Target, a 2Fe-2S ferredoxin from Pseudomonadota: MVKITFVQPDGSQQVVDATPGMTVMEAAKANLVPGIEAECGGACACATCHVYVDPEWREKTGEPSEMEEDMLDFAFDVREESRLSCQIKVTEELDGLVVRVPEKQF

Starting binder, an 80-residue minibinder: GMIFDAMRMILRLIKQFVDDPEIREDADRFLELVDKLERRVERRKNGEDEEEAELDRRLMKMLIVQIIRFIRYVIERMLQ

Predicted starting complex, target first:
């Protein structure tokens, strides 16, 4: 099991267990993490799985694909650390991963 | 296109009737996204690439959903 921490805009945290092979979005949905609605179900067709990845984890989560970058260009309040959580696969290296949930989930 | 004009009209109406500076700023951000998507679609109309056409459709759906969610947010703020 891999532990992932979701940090809410108010600073509160939720630590969830994730199985390698699932996505960060799937872990958030399974644990009812507020603000990760993922309306498209991981098809990379919406931005409701938008998260910010702490800089220390960028290397281990990998770089966004060209498709993810294109989708992120149209996400609300996109930042350099933005990712779509449906595009981050959980691996053993991500144990202890911290991601932040955007304040506005449009 | 007609869909882009409709989206801009809705966003401009929100700005006309809502005084909240945060909502007005958010509407301006959406207007920029509408313009950006329109330019992207226009650049690719002469292309034959089905994969790019599919991406454009995904982006349009995403933007429409975001604007609908923004409208809900505005209504909720106005009612509270």
């Amino acid at each position: 099991m891999v532990k992932i921490t979701f940090v809410q805009p108010d600073g509160s945290q939720q630590v969830v267990d994730a199985t390698p092979g699932m996505t960060v979005m799937e872990a958030a949905k399974a644990n009812l993490v507020p603000g990760i609605e993922a309306e498209c179900g991981g098809a990379c067709a919406c931005a409701t799985c938008h998260v910010y990845v702490d800089p220390e984890w960028r290397e281990k989560t990998g770089e966004p694909s060209e498709m993810e970058e294109d989708m992120l260009d149209f996400a609300f309040d996109v930042r350099e650390e933005s990712r779509l959580s449906c595009q981050i696969k959980v691996t053993e290296e991500l144990d202890g991963l911290v991601v932040r949930v955007p304040e506005k989930q449009f | 296109g007609m869909i882009f004009d409709a989206m801009r009209m809705i966003l401009r109406l929100i700005k006309q009737f809502v005084d909240d500076p945060e909502i007005r700023e958010d509407a301006d951000r959406f207007l920029e996204l509408v313009d950006k998507l329109e330019r992207r679609v226009e650049r690719r109309k002469n292309g034959e690439d089905e994969e790019e056409a599919e991406l454009d459709r995904r982006l349009m759906k995403m933007l429409i959903v975001q604007i609908i969610r923004f409208i809900r947010y505005v209504i909720e703020r106005m009612l509270q």

The binder's second and third helices face a site built around target Phe74, Phe76 and Phe106, bordered by Cys46 to Thr48, Met71 and several charged residues. All structures and binding effects here are computed, not measured. Each candidate is compared with the reference, the best design so far, and every substitution is in the binder.

Lysine in place of Phe70, glutamine in place of Tyr73 and threonine in place of Val65 probably impair binding. Both original rings rest on target Phe106, whereas their polar replacements find no steady partner and the binder shifts. Lost aromatic packing is the likely cause, since position 65 makes no lasting contact either way.

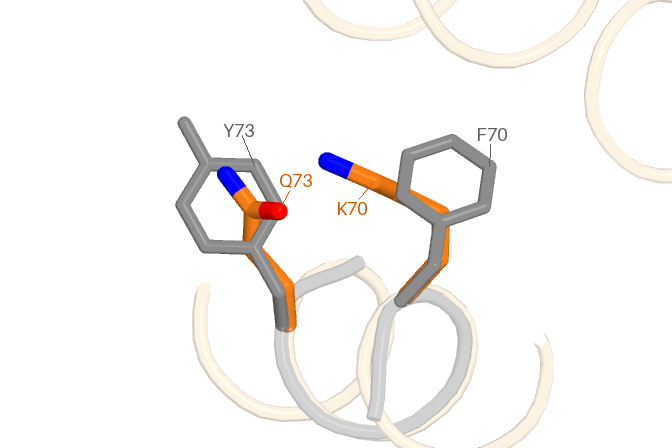
Lysine in place of Phe70 and glutamine in place of Tyr73, with the old binder overlaid on the new pose, old side chains gray, new ones orange and no target residue (blue in close-ups) near enough to draw. The close-ups each come from a single predicted structure, whose polar contacts are dashed; a bond that most other predictions lack is treated as absent in the text.

With methionine in place of Arg58 and isoleucine in place of Leu59, predicted affinity improves. Arg58 only grazes the target, while methionine lies against target Met71. Ile59 keeps leucine's contacts with target Met71 and Phe74 and adds Asp70. Nonpolar packing plausibly suits this patch, and both substitutions enter the reference.

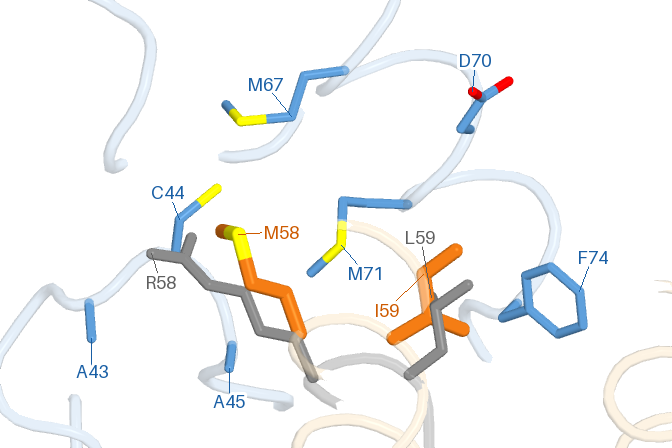
Methionine in place of Arg58 and isoleucine in place of Leu59, near target Asp70, Met71 and Phe74.

The candidate with tyrosine in place of Phe17, glutamine in place of Arg29 and phenylalanine in place of Leu33 is predicted to enhance affinity. Leu33 reaches only target Phe74, but the larger ring spans Phe74, Ala75 and Phe76. This may outweigh the salt bridge to target Asp77 that Gln29 gives up while staying against Phe76. Position 17, in the first helix, has no steady contact. All three are carried forward.

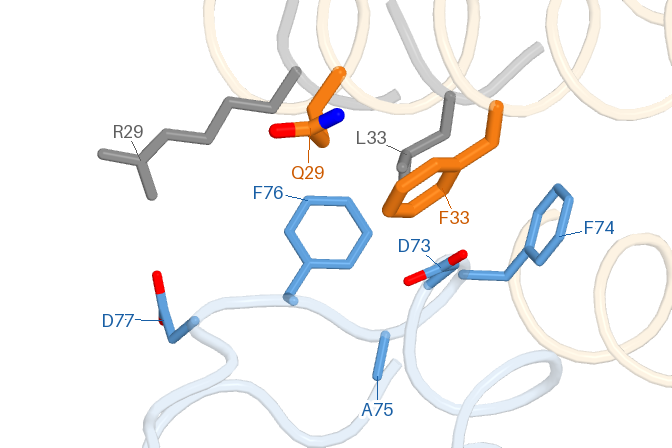
Phenylalanine in place of Leu33 and glutamine in place of Arg29, beside target Asp73 to Asp77.

With valine in place of Phe70 and methionine in place of Arg72, modelled binding deteriorates sharply. Valine loses the contact with target Phe106, presumably being too short, and Met72 loses arginine's faint touch on target Glu37.

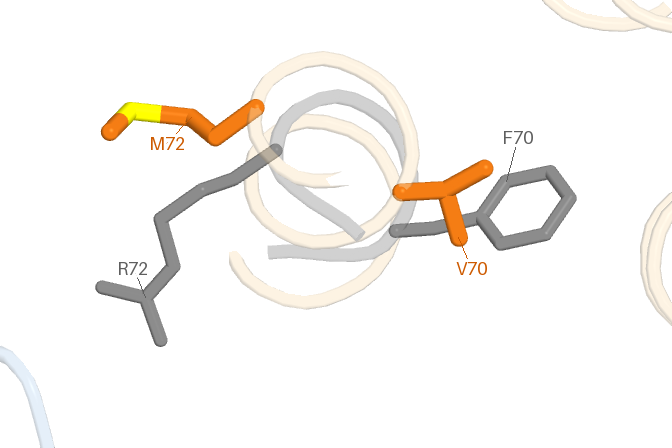
Valine in place of Phe70 and methionine in place of Arg72, with the old binder overlaid on the new pose.

Isoleucine in place of Arg40 and glutamate in place of Phe70 probably impair binding severely. No reliable pose emerges, so the new contacts are unknown. The substitutions remove a salt bridge to target Asp70 and packing against target Phe74 and Phe106.

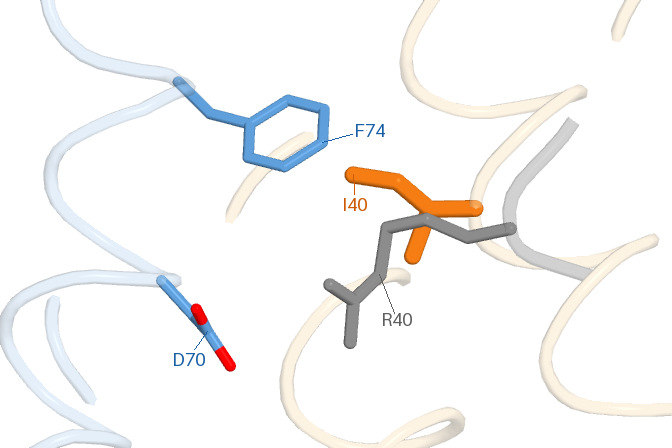
Isoleucine in place of Arg40, overlaid on the reference pose near target Asp70 and Phe74.

For tyrosine in place of Arg40, valine in place of Ile59 and arginine in place of Val65, predicted affinity declines steeply. Tyr40 trades the salt bridge to target Asp70 for a hydrogen bond to Asp73, Val59 keeps isoleucine's partners, and Arg65 pairs with target Glu39. Binder residues 55, 58 and 66 each lose a contact, but the contacts do not clearly explain so large a drop.

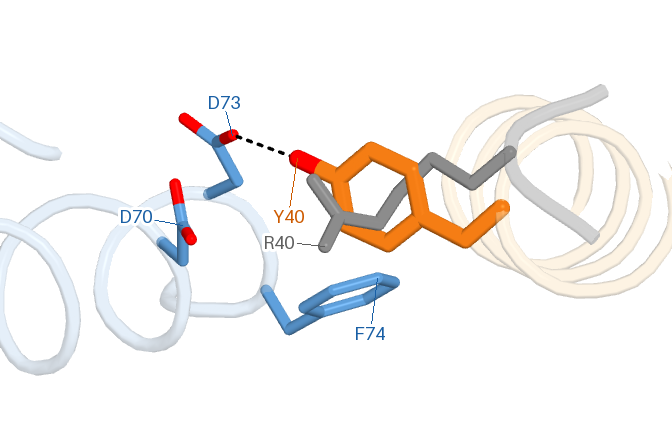
Tyrosine in place of Arg40, near target Asp70, Asp73 and Phe74.

Serine in place of Met62 with leucine in place of Arg69 is computed to enhance affinity. Serine exchanges methionine's broad packing for a hydrogen bond to the backbone of target Ala47. Leu69 gives up salt bridges to target Glu37 and Glu39 but lies against Glu37 and Phe106, while binder Arg72 takes over the Glu37 pairing. The gain may come from adding nonpolar contact while retaining a charge pair. Both substitutions join the reference.

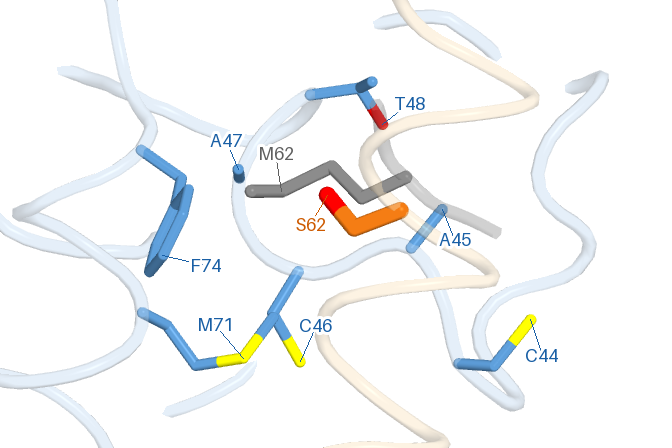
Serine in place of Met62, near target Cys44 to Thr48, Met71 and Phe74.

With glutamine in place of Asp26, glycine in place of Gln29 and threonine in place of Val65, expected binding deteriorates greatly. Gln26 hydrogen-bonds to the backbone of target Phe106 but loses the salt bridge to Lys104. Gly29 hardly reaches target Phe76 and may also destabilize its helix. Thr65's new contact with target Glu39 apparently cannot compensate.

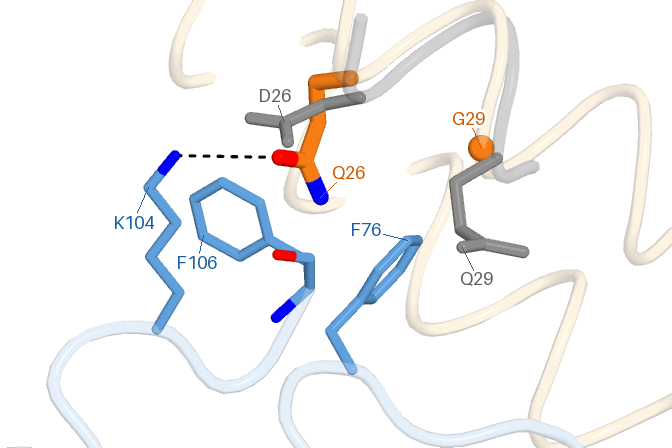
Glutamine in place of Asp26 and glycine in place of Gln29, near target Phe76, Lys104 and Phe106.

Lysine in place of Arg40 and isoleucine in place of Leu69 probably make little difference to binding. Ile69 meets target Glu37 and Phe106 just as leucine does. Lys40 loses contact with target Phe74 at no evident cost. The reference stays unchanged.

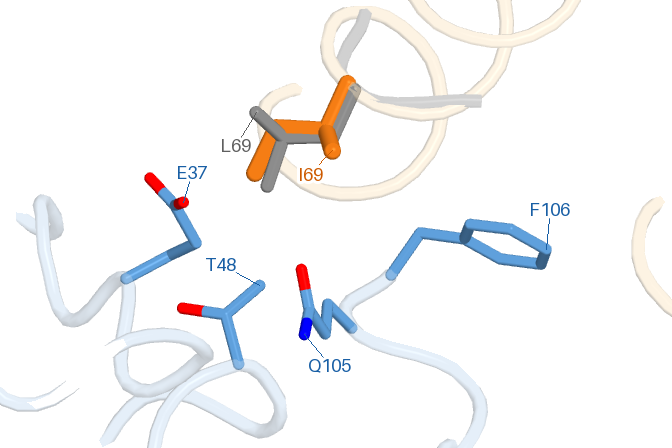
Isoleucine in place of Leu69, near target Glu37, Thr48, Gln105 and Phe106.

For glutamate in place of Gln29, threonine in place of Lys61 and tyrosine in place of Phe70, predicted affinity holds about steady. Glu29 still touches target Phe76, and position 61 has no steady partner. Tyr70 preserves a ring against target Phe106, which appears to be what this position needs. None is carried forward.

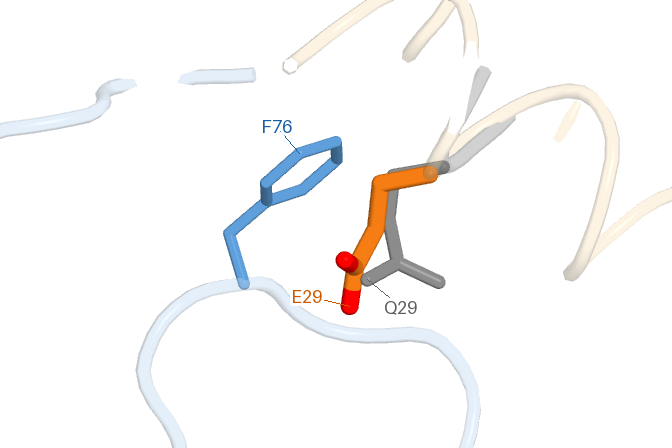
Glutamate in place of Gln29, beside target Phe76.

Lysine in place of Phe30 with tyrosine in place of Ser62 is predicted to lower affinity greatly. Lys30 keeps contact with target Phe106 but loses Phe76. Tyr62 touches much more of the target, including Cys46, Met71 and Phe74, yet forfeits the hydrogen bond to Ala47. Its bulk may pry the surfaces apart, as binder Phe33 and Leu69 also lose contacts.

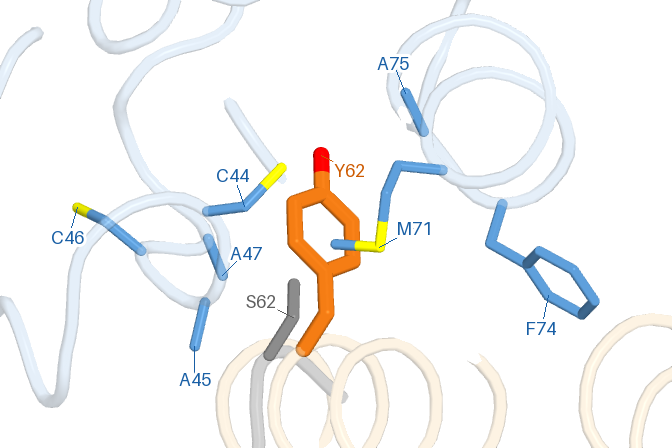
Tyrosine in place of Ser62, near target Cys44 to Ala47, Met71, Phe74 and Ala75.

With tyrosine in place of Phe30 and glutamate in place of Gln66, computed binding deteriorates sharply. Tyr30 retains target Phe76 and Phe106. Glu66 touches target Thr48 but loses Phe106 and the hydrogen bond to the Phe74 backbone, probably because a carboxylate cannot donate one as an amide can. Binder Arg72 also loses its salt bridge.

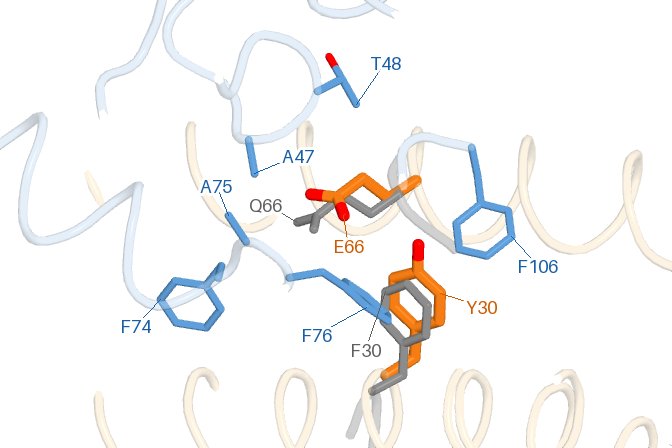
Glutamate in place of Gln66 and tyrosine in place of Phe30, near target Thr48, Phe74, Phe76 and Phe106.

Glutamine in place of Glu22, isoleucine in place of Gln29 and valine in place of Lys36 probably impair binding. Packing against target Phe76 and Phe74 survives. The cost more likely lies in two lost polar links: Glu22's salt bridge to target Lys104 and Lys36's hydrogen bond to the target Asp73 backbone.

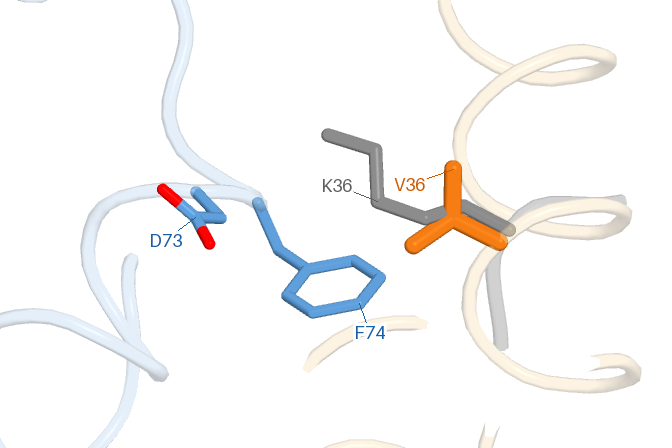
Valine in place of Lys36, near target Asp73 and Phe74.

For phenylalanine in place of Leu37 and glutamate in place of Gln66, modelled affinity declines. Phe37 meets target Phe74 as leucine does, though binder Arg40 loses that contact. Glu66 touches target Ala47 and Phe106 but again lacks the backbone hydrogen bond, the likelier culprit.

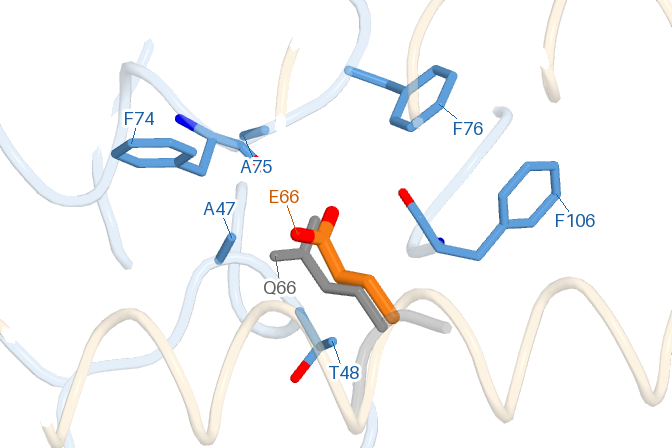
Glutamate in place of Gln66, near target Ala47, Phe74 and Phe106.

Asparagine in place of Asp26 with histidine in place of Arg72 is expected to lower affinity. Asn26 keeps its packing, but its salt bridge to target Lys104 becomes a hydrogen bond. His72 no longer pairs with target Glu37. Either lost charge pair could be responsible.

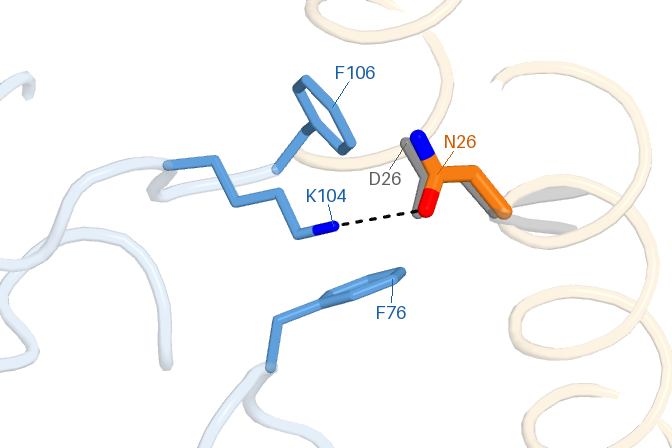
Asparagine in place of Asp26, near target Phe76, Lys104 and Phe106.

With serine in place of Asp26 and glutamate in place of Gln66, predicted binding deteriorates. Ser26 hydrogen-bonds to the target Phe106 backbone but gives up aspartate's packing and salt bridge. Glu66 sits against target Ala47 and Thr48, without its bond to Phe74. Both losses plausibly contribute.

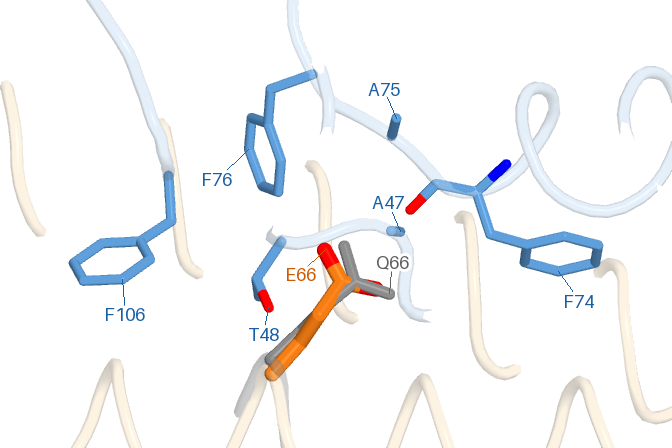
Glutamate in place of Gln66, near target Ala47, Thr48, Phe74 and Phe106.

Alanine in place of both Ser62 and Gln66, with glycine in place of Leu69, probably impairs binding. The alanines touch target Ala45 and Phe106, but their methyl groups cannot hydrogen-bond to the Ala47 and Phe74 backbones. Gly69 only brushes target Phe106, and binder Arg72 loses its salt bridge.

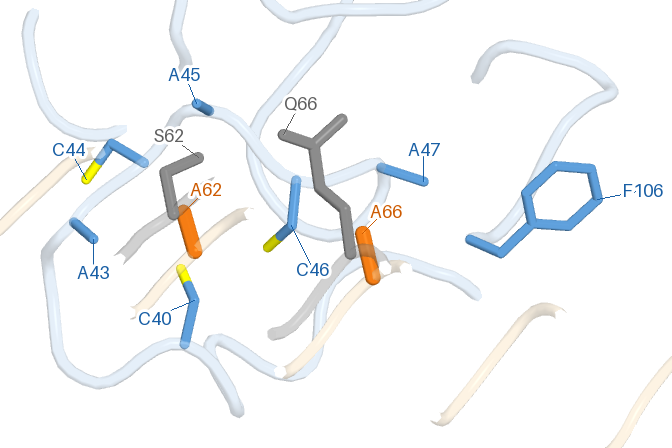
Alanine in place of Ser62 and Gln66, near target Ala45, Ala47 and Phe106.

For phenylalanine in place of Tyr17, arginine in place of Gln29 and lysine in place of Phe33, computed affinity declines steeply. Lys33 hydrogen-bonds to the target Phe74 backbone but no longer covers Ala75 or Phe76, and binder Asp26 and Phe30 also lose Phe76. Arg29 lies near target Lys104, where like charges may repel. Position 17 still has no steady contact.

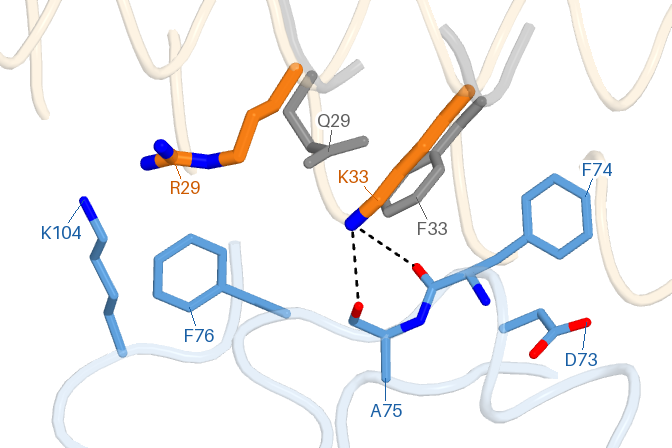
Lysine in place of Phe33 and arginine in place of Gln29, near target Phe74, Ala75, Phe76 and Lys104.

The best design carries Tyr17, Gln29, Phe33, Met58, Ile59, Ser62 and Leu69. It has a confidently modelled interface and is predicted to bind far better than the start.

Final binder: GMIFDAMRMILRLIKQYVDDPEIREDADQFLEFVDKLERRVERRKNGEDEEEAELDRMIMKSLIVQIILFIRYVIERMLQ

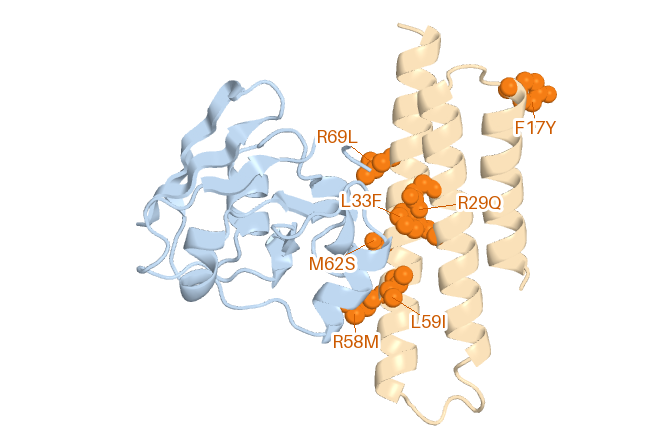
The final complex, with the target pale blue, the binder pale orange and side chains that differ from the start as orange spheres.

Because substitutions come in groups, each position's role is an inference. The predictions favor covering target Phe74, Phe76 and Phe106 with aromatic rings at binder positions 30, 33, 70 and 73, supported by aliphatic side chains at 37, 55, 59 and 69. Tyrosine appears tolerated at 70, and isoleucine at 69.

They also favor hydrogen bonds to the target backbone from a small hydroxyl at binder position 62, an amide at 66 and lysine at 36. Around these, binder Glu22 and Asp26 pair with target Lys104, and binder Arg72 with target Glu37. The changes to avoid are small or charged replacements for the rings, glutamate at 66, a bulky ring at 62, glycine at 29 or 69, and loss of the charges at 22, 26 and 72.